# Side-chain edits in a nanobody against Capsicum glutathione transferase

The nanobody covered a largely helical surface of a Capsicum glutathione transferase, including the helix near its C terminus and several loops. Aromatic and aliphatic side chains lay there among charged ones.

Target sequence: MTTSSVKLLGVWASPYVNRVEIALKIKSIESEFIQENMLNKSELLLKSNPVYKKIPVLFHDEKPICESLVILQHIDEAWPSGPSILPSDPYDRAIARFWASYIDEKWYPLIVDFTNAEGKEAKAAVQEKMSEGNLLLEEAFIKISKGKSFFGGDRIGYLDIVLGSLLGWVKAIEMMNETKILDEIKMPSLAEWDGRFCMDNVVKDIIPQPEKLVEVYRKYINRKKATSN

Starting nanobody: EVQLVESGGGLVQPGRSLTLSCAASGFTVEYATMGWYRQAPGKQRELVALIDRLGTYYADSVKGRFTISRDNAKNSIYLQMNSLRPEDTALYYCAKIDMIDDHGQLDLIFYWGQGTQVTVSS

All structures and effects on binding described here were computed, and none was tested by experiment. Residues are numbered sequentially along each chain rather than by an antibody scheme. Each design edited the baseline, meaning the best nanobody up to that point.

## Gln105→Asp + Asp107→Tyr

Gln105→Asp + Asp107→Tyr, both in CDR3, was predicted to destabilize the complex and was dropped. Gln105 had rested against target Met38 and Lys54, while Asp107 had hydrogen-bonded to target Tyr220 and formed a salt bridge with Lys224. Tyrosine cannot supply that charge, a possible cost, but the design could not be placed reliably on the target.

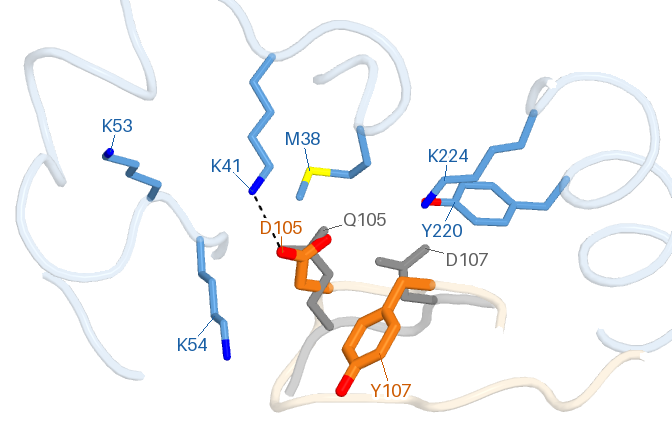
Gln105→Asp + Asp107→Tyr, with old side chains in gray, new ones in orange and target residues, including Met38, Lys54, Tyr220 and Lys224, in blue. Here and below, any dashes link polar atoms that lie close in one sampled model; some don't hold up in repeat predictions, and the text doesn't count them.

## Gly26→Lys + Leu108→Lys

Gly26→Lys + Leu108→Lys was predicted to destabilize the complex, so the baseline stood. Gly26 in CDR1 had only grazed target Glu118, whereas Leu108 in CDR3 had nestled among target Tyr217, Tyr220, Ile221 and Lys224. A positive charge may suit that largely nonpolar patch poorly, although the new contacts were uncertain.

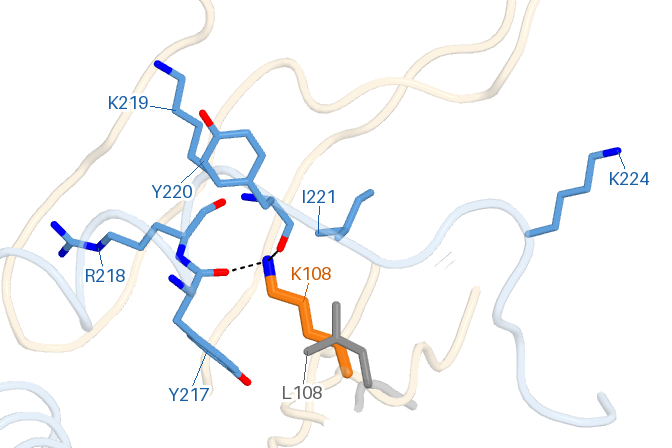
Leu108→Lys among target Tyr217, Tyr220, Ile221 and Lys224.

## Tyr31→Glu + Gln105→Glu

The prediction for Tyr31→Glu + Gln105→Glu was a less stable complex, and the pair was discarded. It removed a CDR1 ring that had leaned on target Lys123 and added a charge beside target Met38 and Lys54. No dependable structure emerged to show which edit mattered.

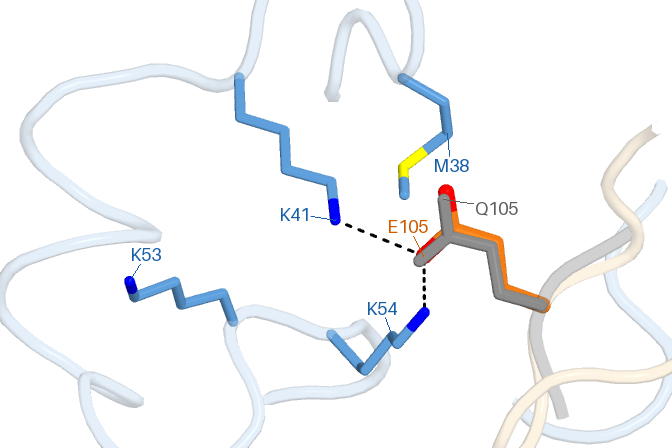
Gln105→Glu near target Met38, Lys41 and Lys54.

## Asp52→Trp + Ile97→Tyr

Asp52→Trp + Ile97→Tyr was predicted to destabilize the complex and was not kept. Asp52 in CDR2 had formed a salt bridge with target Arg218, and Ile97 in CDR3 had contacted target Ile221. Lost charge pairing or crowding by the rings could have been responsible, but the bound arrangement was unresolved.

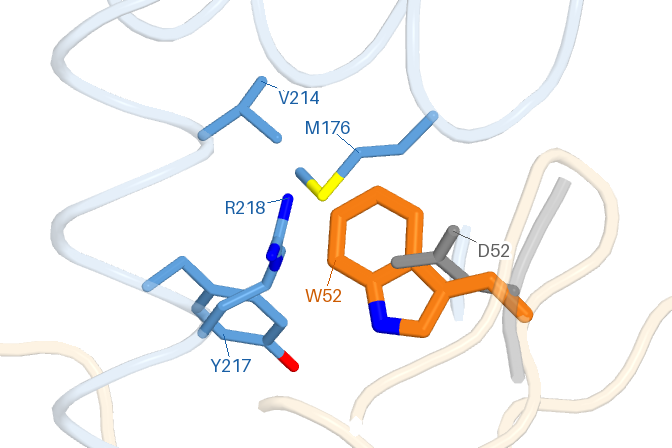
Asp52→Trp near target Met176, Val214, Tyr217 and Arg218.

## Lys96→Tyr + His103→Trp

Predicted stability fell with the CDR3 edits Lys96→Tyr + His103→Trp, leaving the baseline unchanged. Lys96 had paired with target Glu118, and His103 had lain against target Lys54. Removing the salt bridge was a plausible cost, though neither new ring could be located with confidence.

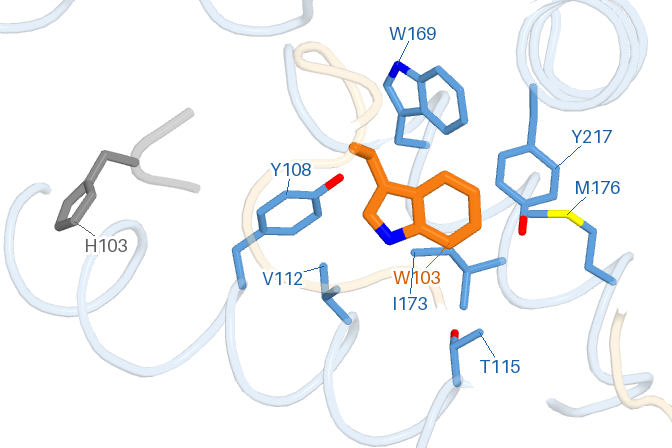
His103→Trp overlaid on the baseline's pose, with target residues including Tyr108, Val112, Trp169 and Tyr217.

## Asp52→Gly

Asp52→Gly alone was predicted to destabilize the complex and was set aside. The new interface was uncertain, but glycine cannot make the salt bridge to target Arg218. Together with the tryptophan design, this suggested that the carboxylate mattered, although glycine may also have loosened CDR2.

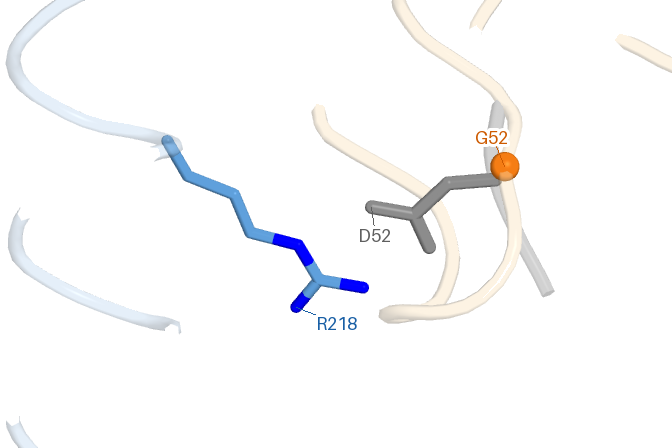
Asp52→Gly overlaid on the baseline's pose, beside target Arg218.

## Gln105→Glu + Leu108→Val

Gln105→Glu + Leu108→Val was predicted to stabilize the complex greatly and became the baseline. Glu105 stayed against target Met38 and exchanged the Lys54 contact for a salt bridge with target Lys41. The shorter Val108 still met target Tyr217, Tyr220 and Lys224 but no longer reached Ile221, and binder Asp107 settled against target Tyr220.

The new charge pair and a closer fit along the helix may both have helped. Neither edit was isolated, and Glu105 had not sufficed when combined with Tyr31→Glu.

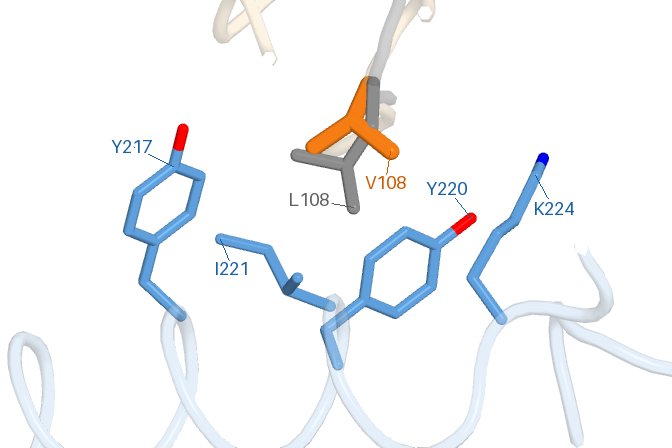
Leu108→Val among target Tyr217, Tyr220, Ile221 and Lys224.

## Tyr57→Glu

Tyr57→Glu, in CDR2, was predicted to stabilize the complex and was carried forward. The tyrosine had touched and hydrogen-bonded to target Asn222. Glutamate instead lay along target Arg218 and formed a salt bridge with it. Giving this arginine a second acidic partner, alongside binder Asp52, apparently outweighed the losses, which included a contact between binder Trp112 and target Asn229.

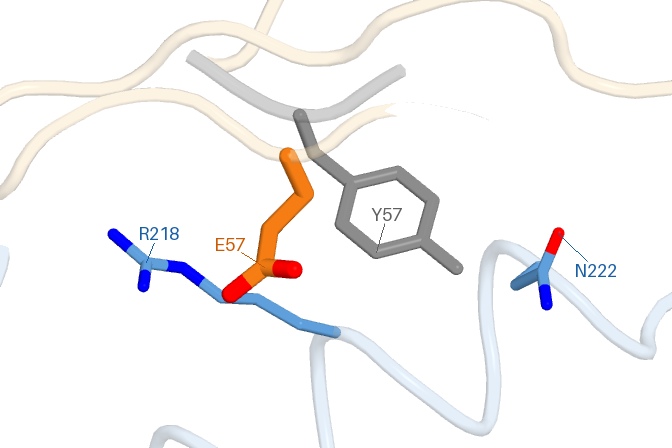
Tyr57→Glu beside target Arg218 and Asn222.

## Phe27→His + Asp107→Trp

Phe27→His + Asp107→Trp was predicted to destabilize the complex severely and was rejected. His27 in CDR1 preserved the contact with target Glu118. Trp107, however, found no consistent partner, giving up the hydrogen bond to target Tyr220 and the salt bridge to Lys224, which made it the likelier cause. Binder Val108 also lost target Tyr217, and a new hydrogen bond from the binder's Leu106 backbone to target Tyr220 did not compensate.

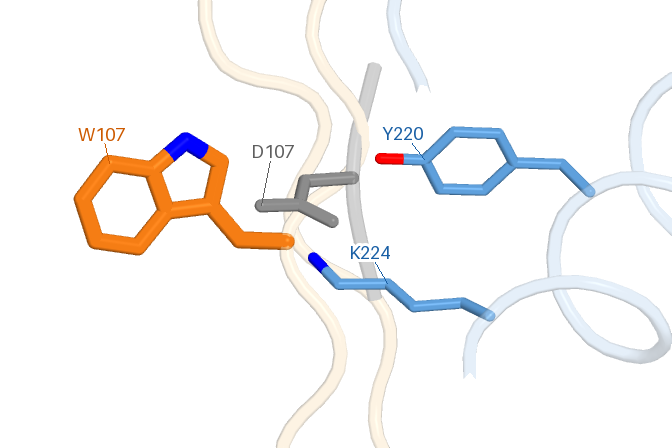
Asp107→Trp beside target Tyr220 and Lys224.

## Glu105→Gln + Val108→Leu

Glu105→Gln + Val108→Leu, which restored two starting residues, brought a large predicted destabilization, so Glu105 and Val108 stayed. Gln105 lost the salt bridge to target Lys41 but hydrogen-bonded to the backbone of target Ile55. Leu108 regained target Ile221, and binder Gln44 reached target Lys225. Added contacts therefore did not guarantee a better prediction.

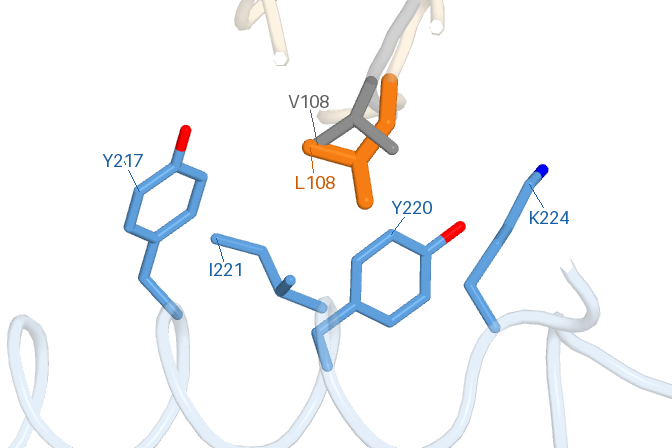
Val108→Leu among target Tyr217, Tyr220, Ile221 and Lys224.

## Glu57→Trp + Val108→His

Glu57→Trp + Val108→His was predicted to destabilize the complex strongly and was dropped. It removed a salt bridge to target Arg218 and put a larger, more polar side chain where valine had met target Tyr217, Tyr220 and Lys224. Either could have hurt, and the modeled placement was too uncertain to distinguish them.

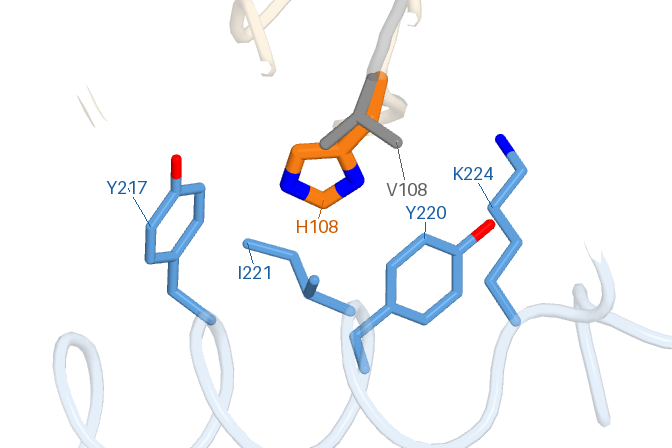
Val108→His among target Tyr217, Tyr220, Ile221 and Lys224.

## Glu105→Met + Tyr111→His

Glu105→Met + Tyr111→His left predicted stability essentially unchanged, and the baseline was retained. Met105 kept target Met38 but traded Lys41 and Lys54 for target Ala13 and Ser14. Tyr111 in CDR3 had only brushed target Asn229, and histidine made no lasting contact.

Binder Gly104 gained a backbone hydrogen bond to target Ser14, while binder Asp102 lost its salt bridge to target Lys54. Such exchanges may have cancelled, suggesting that an acid at position 105 was not essential.

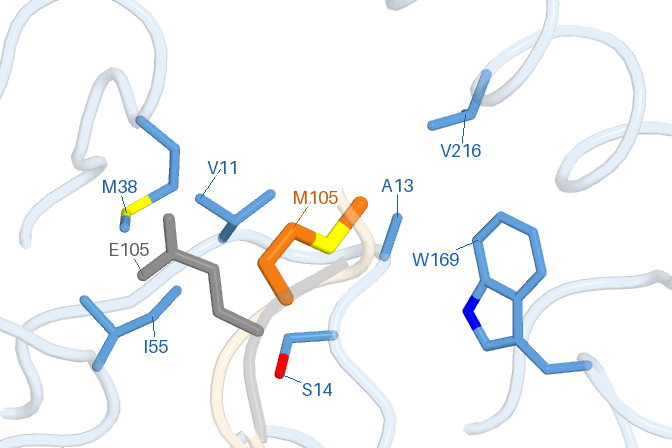
Glu105→Met near target Ala13, Ser14 and Met38.

## Thr28→Tyr + Glu105→Asp

Thr28→Tyr + Glu105→Asp was predicted to destabilize the complex and was not adopted. Tyr28 in CDR1 made fuller contact with target Gly119 than threonine had. Asp105 kept the salt bridge to target Lys41 but no longer lay against Met38 or Lys54. Side-chain length may thus have mattered beyond charge, although Tyr28 could also have contributed.

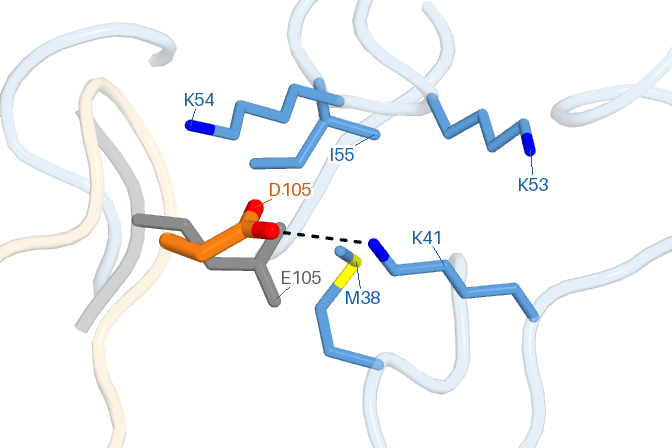
Glu105→Asp near target Met38, Lys41 and Lys54.

## Gly55→Tyr + Asp98→Ser

With Gly55→Tyr + Asp98→Ser, predicted stability fell sharply and the baseline stood. Tyr55 in CDR2 leaned on target Arg218, while binder Glu57 no longer lay along that arginine and binder Leu54 lost target Met176 and Val214. In CDR3, Ser98 only skimmed target Asn116, against which aspartate had rested. The ring may have displaced CDR2, but the two effects were not separated.

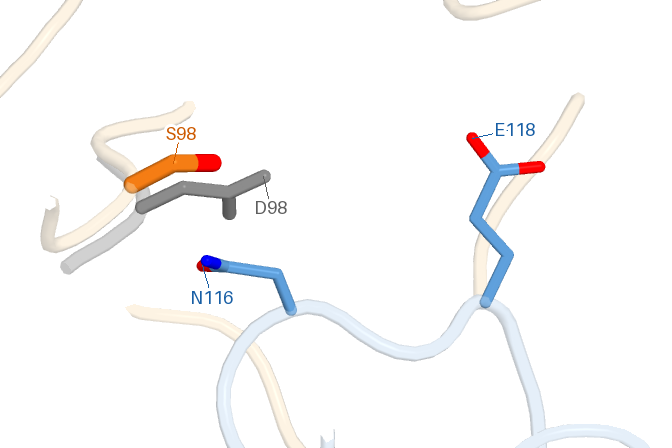
Asp98→Ser beside target Asn116 and Glu118.

## Asp101→Leu + His103→Gly

Asp101→Leu + His103→Gly, both in CDR3, was predicted to stabilize the complex and became the baseline. Leu101 gave up a hydrogen bond to target Tyr16, kept target Tyr108 and Val112, and added Pro109. Gly103 scarcely reached target Lys54, which histidine had contacted, and the backbone of binder Gly104 now bonded to target Tyr16.

Binder Asp102 lost its salt bridge to target Lys54, and binder Glu105 and Leu106 lost target Met38 and Tyr217, respectively. Leucine plausibly suited its nonpolar patch better than an acid, and glycine may have let the loop adjust, but neither was tested alone.

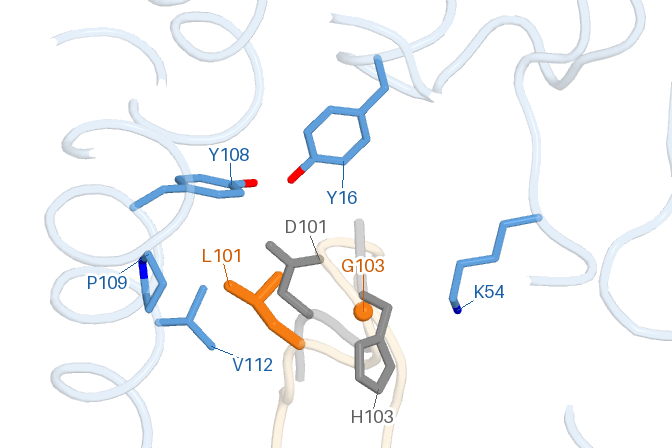
Asp101→Leu + His103→Gly with target Tyr16, Lys54, Tyr108, Pro109 and Val112.

## Tyr57→Glu + Asp101→Leu + His103→Gly + Gln105→Glu + Leu108→Val

The best design combined these five edits. Its interface was modeled with confidence, and its complex was predicted to be far more stable than the starting one.

Final nanobody: EVQLVESGGGLVQPGRSLTLSCAASGFTVEYATMGWYRQAPGKQRELVALIDRLGTEYADSVKGRFTISRDNAKNSIYLQMNSLRPEDTALYYCAKIDMILDGGELDVIFYWGQGTQVTVSS

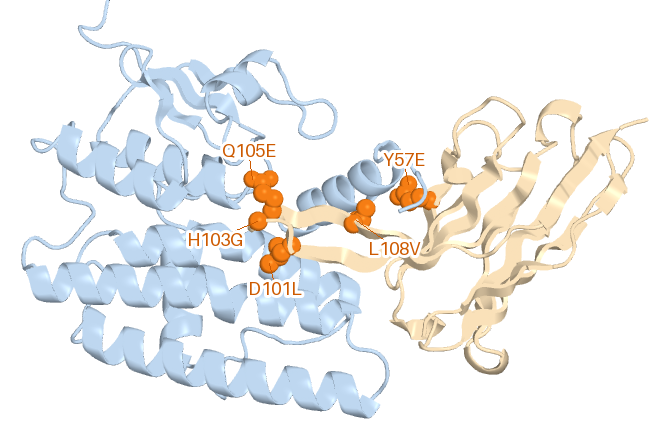
The whole final complex, with the target in pale blue, the binder in pale orange and side chains that differ from the start as orange spheres.

Overall, the predictions favored acids at binder positions 52 and 57 facing target Arg218, the only preferences isolated by single edits. Paired edits supported binder Asp107 beside target Tyr220 and Lys224, and binder Lys96 opposite target Glu118. They also favored a small nonpolar residue at 108 against the target's helical tyrosines, and leucine at 101 together with glycine at 103. Position 105 accommodated glutamate or methionine, and the salt bridge to target Lys41 was not among the final design's contacts.

The predictions disfavored designs that replaced the binder's salt-bridging residues with aromatic rings, placed lysine or histidine at 108, or combined bulk at 55 with serine at 98.